Mutating an antibody Fv against an antibiotic biosynthesis monooxygenase

The target is antibiotic biosynthesis monooxygenase from Acidisoma.

Target sequence: MTKPIDILAVLPLRAGYENDIFAAAMRCALESRKEAGCLMYQPYRSQGDHPKLVFIERWHDESAIAFHENTPHFKAFIAFTEGKLANPPEILRLDEIA

Starting Fv, numbered sequentially along each chain: VH: EVQLVESGGGLVQPGGSLRLSCVASGFTIDDYDMNWVRQAPGKGLEWLSYIEGNGDRIYYADSVKGRFTISRDNAKNSMYLQMNSLRAEDTAVYYCVRRDVTEYTGSDIHQFGSWGQGTLVTVSS VL: DIVMTQSPLSLPVTPGEPASISCRSSQSLKSFYGSFLDWYLQKPGQSPQLLIYLASKRYSGVPDRFSGSGSGTDFTLKISRVEAEDVGVYYCMQNMIPYTFGQGTRLEIK

Folding the sequences together gives this model.
């Protein structure tokens, strides 16, 4: 039986790019939610003065993540972030406790 | 040994309904995600539907969404496909397929490794 | 949906000679683990049987004369020496829901 995969992705942003990045993230999220293997895909902004972009995602399995990373909307988002991140993203693949 | 046996195929008129069954033996169906795949005469393979082992998640191909319903009865070690509003293009051999798992580099990788013999559905006036 | 395109669609082969079948996907199938591309054989009168998964991994019980290669969008199934029992239709399938198959390649003895 397949177990879903949860992802927490944290993208620190360079100052001045927040609104553009949040808009791009929502465009990517709208398309990502149409993928059959996407169970949840939600961008967040962290609270505070220097917000981070955070994605909370749930995928059917490993192949669903592979599908997503090969889509035009994912690739467009990655290209859009070029030069706009303060640090490399932190990506956590998570197993649900119980 | 793993066996999947489909039944319930036959001749049906357009607009009609038919219910296919798949009975599993040699394993407990509860532990496996199950699928239906069809093959029109002389044509290629088409994936139709997917049901998770506990029944929580279900997927359909666009070609059958809204007309076909996959279900399972784990107590009977069985899976079903209810086909409504049948069309001539639904004429095919229908296969029950188990989604097998292989561990690779610490992750579960899945394959359509176990297939039944198929049951023929003919939709014709 | 990801479109899978096979070539050739018909492949006559002399027994003992090699065979090669190509499969191309409309979108990359690449992942950390390999490419999500599987190969199936359907012998005459039989249901499909899995040969290769993750583009290159032989499924249990599959003879070592079958090998798969390729990554991303371009994939190849090779049979090093064709035997009479290898006759049938070969399908590639991309293994990311919603799953789609190639049109099939009919391998036959000439």
């Amino acid at each position: 039986m397949t177990k879903p995969i949860d992802i927490l992705a944290v993208l620190p942003l360079r100052a001045g790019y927040e609104n553009d990045i949040f808009a791009a993230a929502m465009r990517c999220a709208l398309e990502s939610r149409k993928e059959a293997g996407c169970l949840m895909y939600q961008p967040y902004r962290s609270q505070g003065d220097h917000p981070k972009l955070v994605f909370i995602e749930r995928w059917h399995d490993e192949s669903a993540i592979a599908f997503h990373e090969n889509t035009p909307h994912f690739k467009a988002f990655i290209a859009f972030t070029e030069g706009k991140l303060a640090n490399p993203p932190e990506i956590l693949r998570l197993d649900e406790i119980a | 040994e793993v066996q999947l046996v489909e039944s319930g195929g036959g001749l049906v008129q357009p607009g009609g309904s038919l219910r296919l069954s798949c009975v599993a033996s040699g394993f407990t169906i509860d532990d496996y995600d199950m699928n239906w795949v069809r093959q029109a005469p002389g044509k290629g393979l088409e994936w139709l539907s997917y049901i998770e082992g506990n029944g929580d998640r279900i997927y359909y191909a666009d070609s059958v969404k809204g007309r076909f319903t996959i279900s399972r009865d784990n107590a009977k070690n069985s899976m079903y496909l209810q086909m409504n509003s049948l069309r001539a293009e639904d004429t095919a051999v229908y296969y029950c397929v188990r989604r097998d798992v292989t561990e690779y580099t610490g992750s579960d990788i899945h394959q359509f490794g176990s297939w039944g013999q198929g049951t023929l559905v003919t939709v014709s006036s | 949906d990801i479109v899978m395109t096979q070539s050739p669609l018909s492949l006559p082969v002399t027994p003992g000679e090699p065979a090669s079948i190509s499969c191309r996907s409309s979108q990359s199938l690449k992942s950390f683990y390999g490419s999500f591309l599987d190969w199936y054989l359907q012998k005459p009168g039989q249901s499909p049987q899995l040969l290769i998964y993750l583009a290159s991994k032989r499924y249990s019980g599959v003879p070592d004369r079958f090998s798969g290669s390729g990554s991303g969008t371009d994939f190849t199934l090779k049979i090093s020496r064709v035997e009479a029992e290898d006759v049938g239709v070969y399908y590639c399938m991309q293994n990311m829901i919603p799953y789609t198959f190639g049109q099939g390649t009919r391998l036959e003895i000439k």

All structures and binding effects here are a model's predictions, and experiments might show otherwise.

1. The first variant makes four VH mutations: E to S at position 52, Y to I at 59, R to T at 99 and S to N at 107. It comes out far behind in the prediction and cannot be placed reliably on the target. In the parent sequence, VH Y59 hydrogen-bonds to target H60, and VH R99 forms a salt bridge with target D61. Isoleucine has no hydroxyl and threonine no charge, so either substitution could contribute.

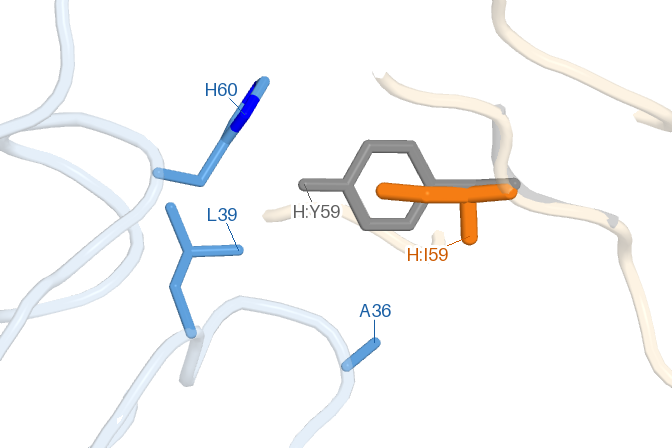
VH Y to I at position 59, overlaid on the parent complex near target A36, L39 and H60, with the old side chain gray, the new orange and target residues blue. Each close-up shows one of several predicted models, with close polar atoms joined by dashes; a bond that most other predictions lack is treated as absent in the text.

2. Next come VH Y to I at position 50, S to D at 107 and H to K at 110, with VL F to V at 36. The predicted loss is large, and the binding arrangement is uncertain. Two rings disappear: VH Y50, which hydrogen-bonds to target T2 and H60, and VL F36, which covers target helix residues E62, S63 and A66. Smaller branched side chains probably leave gaps.

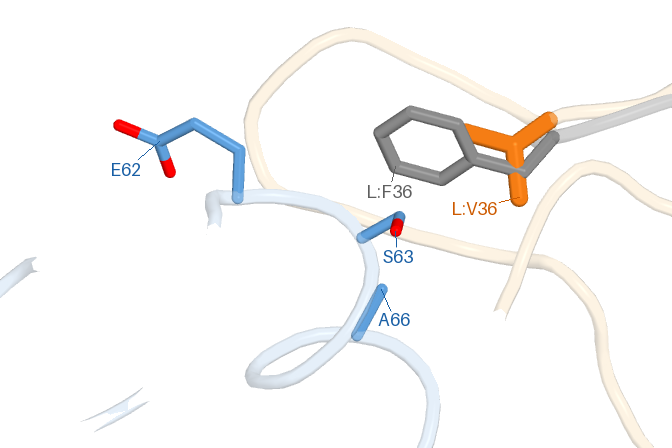
VL F to V at position 36, overlaid on the parent complex near target E62, S63 and A66.

3. VH takes D to W at position 31 and D to N at both 33 and 108. This variant is less likely to bind, by the model. Originally, VH D31 and D33 hydrogen-bond to target M1 and T2, respectively. Now the Fv sits differently: VH W31 lies against target A24, R27, A76 and F80, VH N33 bonds to target E82, and VH N108 meets target I78. These new contacts apparently do not make up for the old arrangement.

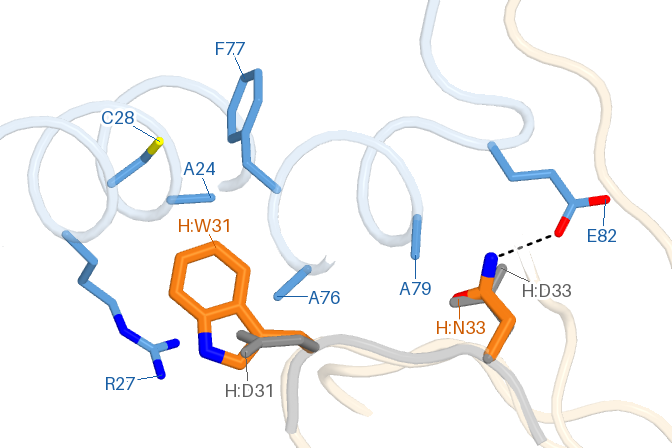
VH D to W at position 31 and D to N at 33, with the parent overlaid on the new complex near target A24, R27, A76 and E82.

4. Combining VH D to R at position 31 and Y to T at 50 with VL P to W at 98 gives a large predicted loss. No dependable complex emerges. Threonine keeps a hydroxyl but probably cannot reach target T2 and H60 as VH Y50 does. Tryptophan may also crowd target A36, which VL P98 only grazes.

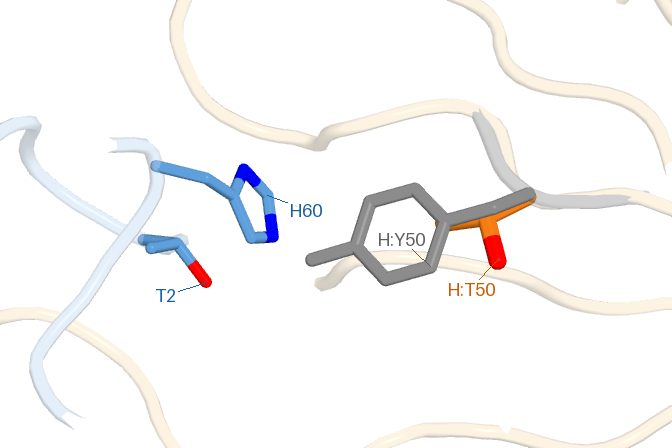
VH Y to T at position 50, overlaid on the parent complex near target T2 and H60.

5. This variant carries VH Y to M at position 50, R to E at 99 and H to G at 110, plus VL S to R at 28. It falls far behind in the prediction, with its placement unresolved. Reversing the charge at VH 99 would put an acid beside target D61, plausibly turning attraction into repulsion. The hydroxyls of VH Y50 and of VL S28, a partner of target N70, also go.

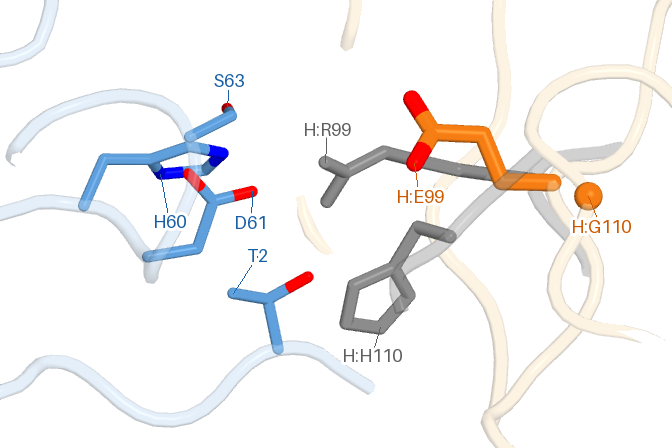
VH R to E at position 99 and H to G at 110, overlaid on the parent complex near target T2, H60, D61 and S63.

6. With VH D to S at position 31 and R to N at 99, and VL Q to V at 27, the model finds binding much less likely. It offers no trustworthy structure. VH D31 bonds to target M1 through its backbone, which serine could preserve. Likelier costs are the charge that pairs with target D61 and the contact of VL Q27 with target N70.

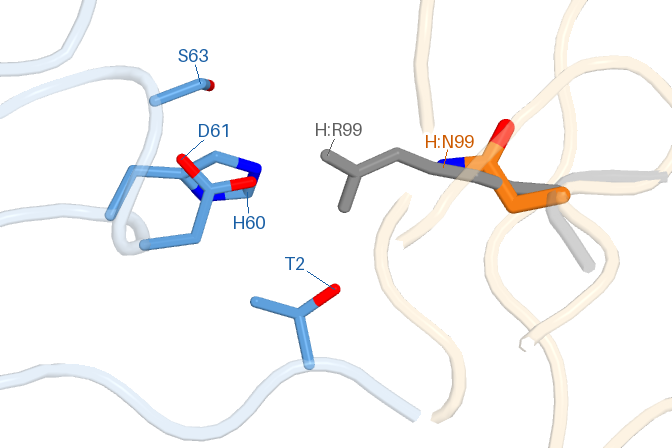
VH R to N at position 99, overlaid on the parent complex near target T2, H60, D61 and S63.

7. Here VH D to S at position 31, Y to H at 32 and Y to S at 50 accompany VL M to I at 96. A large predicted loss follows, and the new contacts cannot be trusted. Flexible VL M96 lies along target S63, A66 and F67, where branched isoleucine may fit poorly. Removing the VH Y50 ring from target H60 is an equally plausible cause.

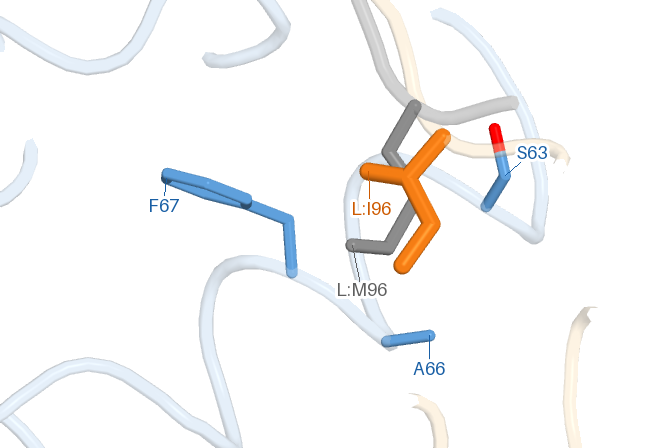
VL M to I at position 96, with target S63, A66 and F67.

8. VH receives D to E at position 31, E to F at 52 and I to K at 58. The variant comes out ahead in the prediction and becomes the parent sequence. VH E52 has no consistent partner, whereas F52 rests against target P4 and H60, whose rings suit an aromatic neighbor. VH E31 keeps the backbone bond to target M1, and VH 58 makes no lasting contact either way. The added ring is a plausible explanation, though it is not tested alone. The gain comes despite VH N54 losing target M1 and VH R99 losing target T2 and D61.

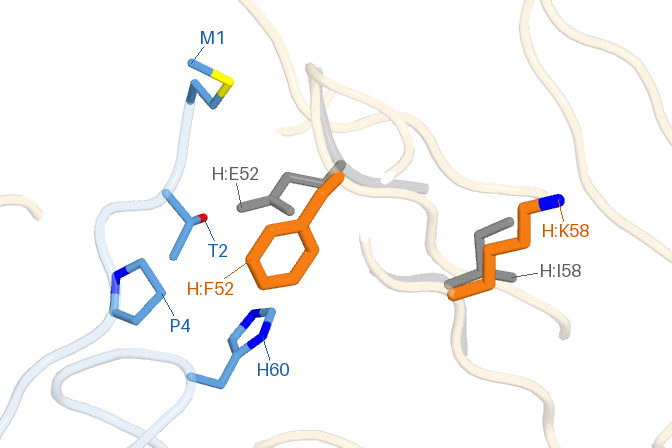
VH E to F at position 52 and I to K at 58, with target M1, T2, P4 and H60.

9. VH G to D at position 53 joins VL S to D at 28 and Y to K at 99. The result is far behind the new parent in the prediction. The Fv shifts, and VH D53 gains a hydrogen bond to the backbone of target T2, but VH D33 and Y50 lose their bonds to that residue. VH D33 now bonds to target H60 while approaching the like-charged target D61, and VL D28 only brushes target N70. Repulsion and lost bonds may outweigh the additions.

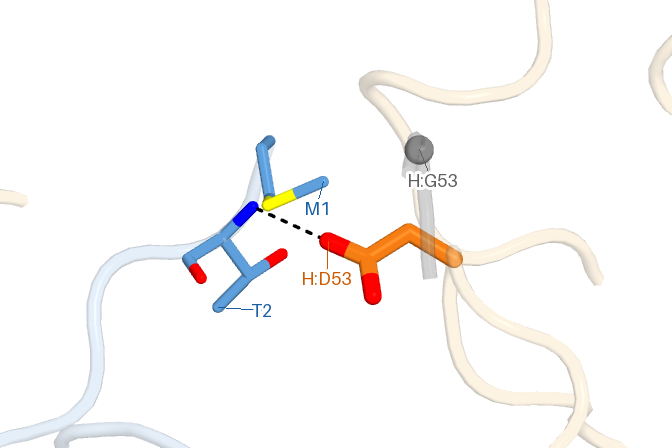
VH G to D at position 53, with target M1 and T2.

10. The mutations are VH D to I at position 33 and Y to R at 50, with VL S to A at 31 and F to L at 36. Binding is far less likely, by the model, which settles on no clear orientation. Isoleucine cannot reproduce the side-chain hydrogen bonding of VH D33 to target T2, and the rings facing target H60 and the helix are again removed together.

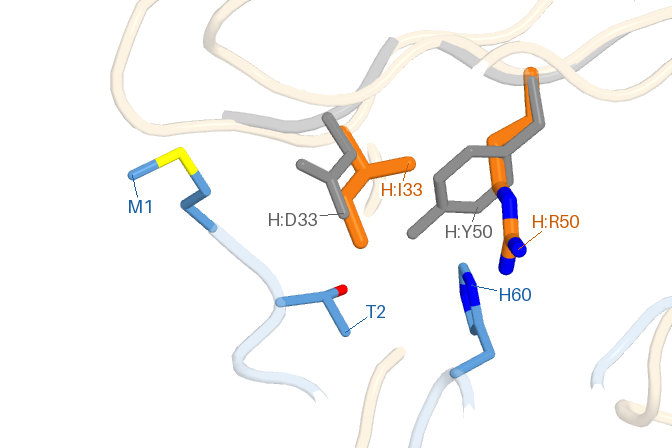
VH Y to R at position 50 and D to I at 33, overlaid on the parent complex near target M1, T2 and H60.

11. Pairing VH F to Y at position 52 and H to L at 110 with VL N to Y at 95 and M to I at 96 brings a large predicted loss. The geometry is uncertain. An extra hydroxyl may not fit where VH F52 meets target P4 and H60. However, VH H110 touches target T2 and both VL residues engage target S63, so the cause remains open.

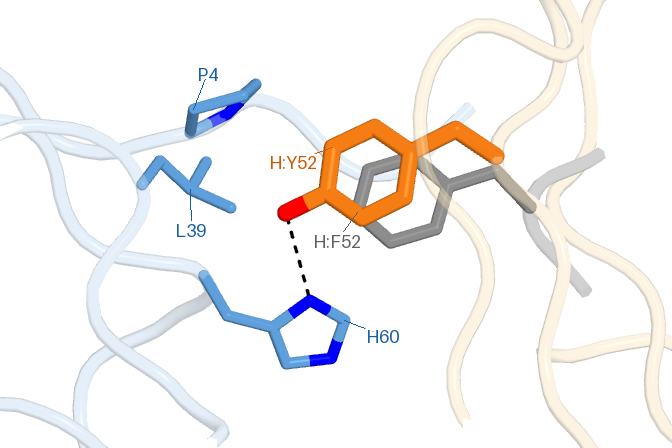
VH F to Y at position 52, with target P4, L39 and H60.

12. Now VH has Y to Q at position 59, S to R at 107 and I to F at 109, and VL has I to L at 97. This is a predicted gain, and all four mutations enter the parent sequence. VH 59 trades its hydrogen bond to target H60 for one to the backbone of target A36, while VL L97 keeps contact with A36 and also reaches H60. VH R107 adds a salt bridge to target E62, despite the nearby positive target R93, and VH F109 newly leans on E62. Elsewhere, VH E31 moves its backbone bond to target T2, and VH D33 switches from target T2 to H60. Charge pairing and fuller packing may both help.

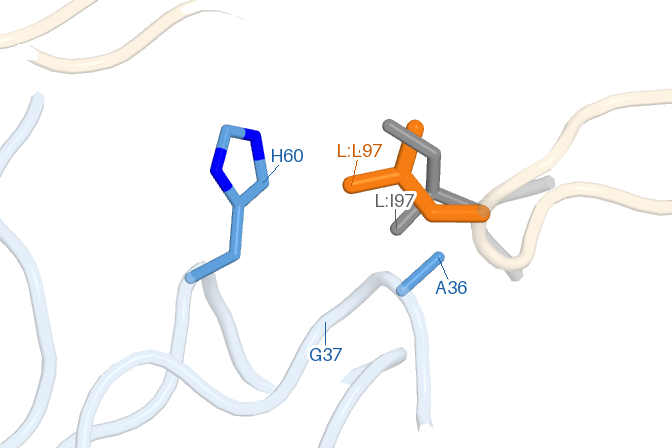
VL I to L at position 97, with target A36, G37 and H60.

13. VH F to I at position 52, R to K at 99 and H to M at 110, together with VL L to F at 97, leave the variant far behind in the prediction. Its placement is unreliable. In the parent, VH F52 spans target T2, K3, P4 and H60, and VH R99 again pairs with target D61, which VH H110 also touches. Lysine keeps the charge and isoleucine the hydrophobicity, but neither keeps the shape. Phenylalanine at VL 97 may also be too bulky beside target A36 and H60.

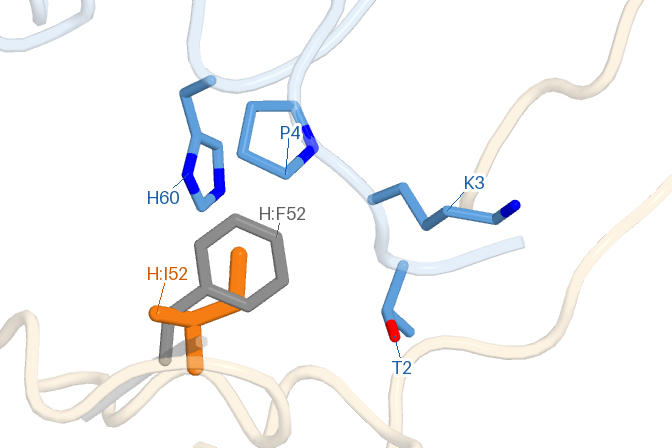
VH F to I at position 52, with target T2, K3, P4 and H60.

14. This variant has VH D to N at position 30, N to G at 54 and Y to L at 104, plus VL K to Y at 30. It is more likely to bind, by the model, and becomes the parent sequence. None of these VH positions contacts the target consistently before or after, and VL 30 keeps its backbone hydrogen bond to target N70. The contacts do not explain the gain.

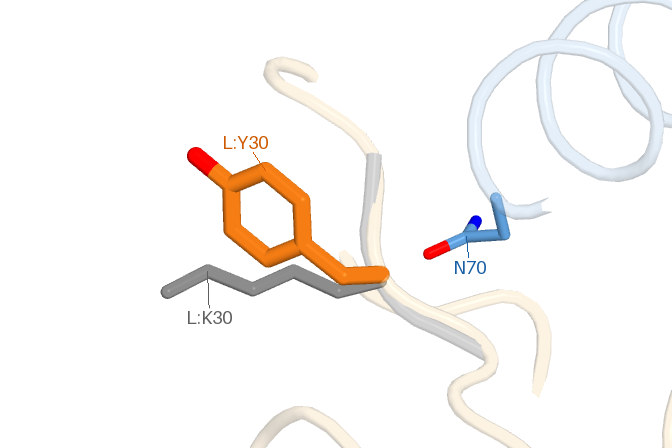
VL K to Y at position 30, with target N70.

15. In VL, S to P at position 28, F to L at 36 and L to V at 97 produce a large predicted loss. No convincing complex is found. Proline lacks the hydrogen-bond donors of VL S28, the partner of target N70. The other two replacements are smaller and may withdraw packing from the target helix and from target A36 and H60.

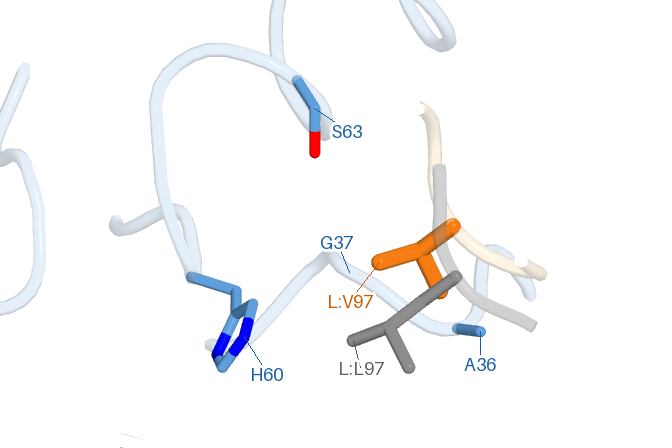
VL L to V at position 97, with target A36, G37, H60 and S63.

16. Another VL set is S to G at position 28, F to Y at 36 and N to S at 95. It lands far behind in the prediction, without a well-defined fit. Glycine removes the hydroxyl near target N70, while tyrosine adds one where VL F36 meets target E62, S63 and A66. VL N95 bonds to target S63 through its backbone, so any effect of serine there may be indirect.

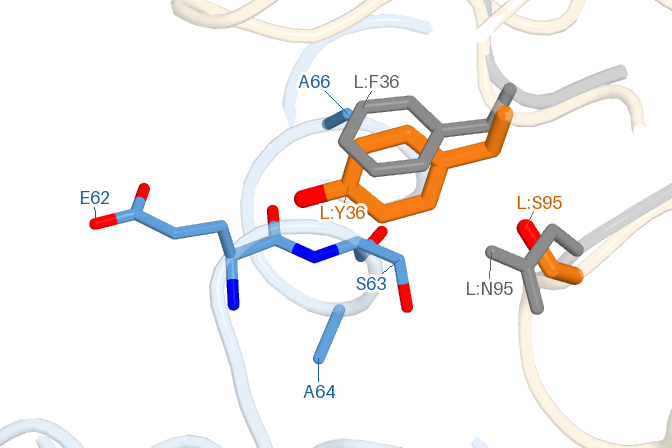
VL F to Y at position 36 and N to S at 95, overlaid on the parent complex near target E62, S63, A64 and A66.

17. VH R to S at position 57 comes with VL Y to W at 33 and L to I at 97. The model makes this variant much less likely to bind. VH S57 only skims target L39, which the long arginine lies against, and VL I97 keeps target A36 but loses H60. VL W33 makes fuller contact with target E62, apparently too little compensation.

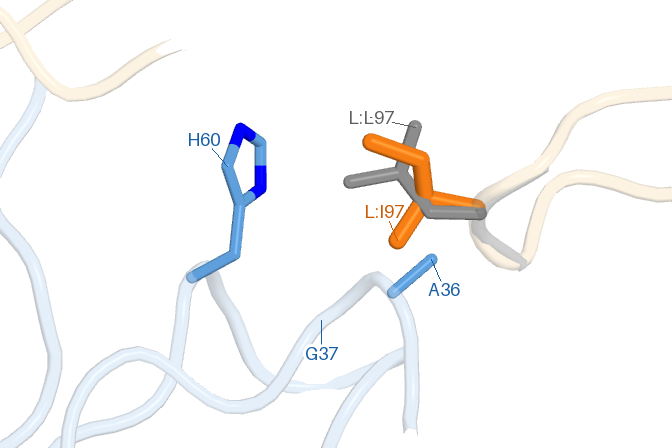
VL L to I at position 97, with target A36, G37 and H60.

The best design is variant 14, which carries the mutations of variants 8, 12 and 14. It is far ahead of the start in the prediction, and its interface is modelled with confidence.

Final Fv: VH: EVQLVESGGGLVQPGGSLRLSCVASGFTINEYDMNWVRQAPGKGLEWLSYIFGGGDRKQYADSVKGRFTISRDNAKNSMYLQMNSLRAEDTAVYYCVRRDVTELTGRDFHQFGSWGQGTLVTVSS VL: DIVMTQSPLSLPVTPGEPASISCRSSQSLYSFYGSFLDWYLQKPGQSPQLLIYLASKRYSGVPDRFSGSGSGTDFTLKISRVEAEDVGVYYCMQNMLPYTFGQGTRLEIK

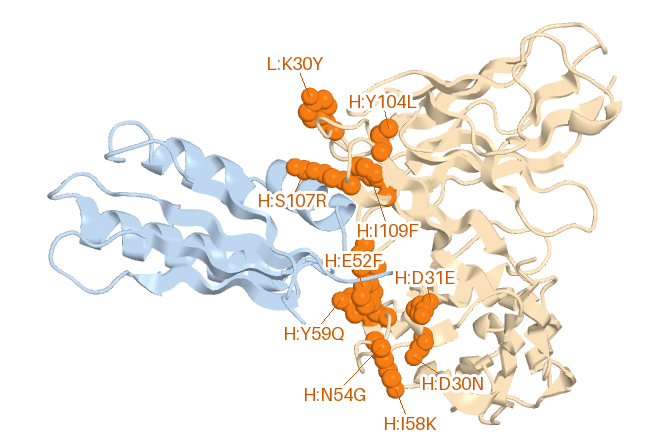
The final complex, with the target pale blue, the binder pale orange and side chains that differ from the start as orange spheres.

The predictions favor a binder that surrounds target H60 and covers the adjoining helix, although mutations always come in groups, so individual preferences are inferences. Around target H60, they favor aromatic VH Y50 and F52, hydrogen-bonding VH D33 and leucine at VL 97. VH F52, VH H110 and the backbone of VH E31 hold the target's N-terminal loop, while polar VH Q59 meets target A36 and long VH R57 reaches target L39. The acidic target D61 and E62 suit arginines at VH 99 and 107. Along the helix, the preference is for hydrophobic VH F109 and VL I2, F36 and M96, with VL S28 and the backbones of VL Y30 and N95 supplying hydrogen bonds.

The predictions argue against placing acids near target D61 or shortening the main packing side chains. Every variant that replaces VH Y50, F52, R99 or H110, or VL S28, F36, N95, M96 or L97, shows a large predicted loss, even when the substitution looks conservative.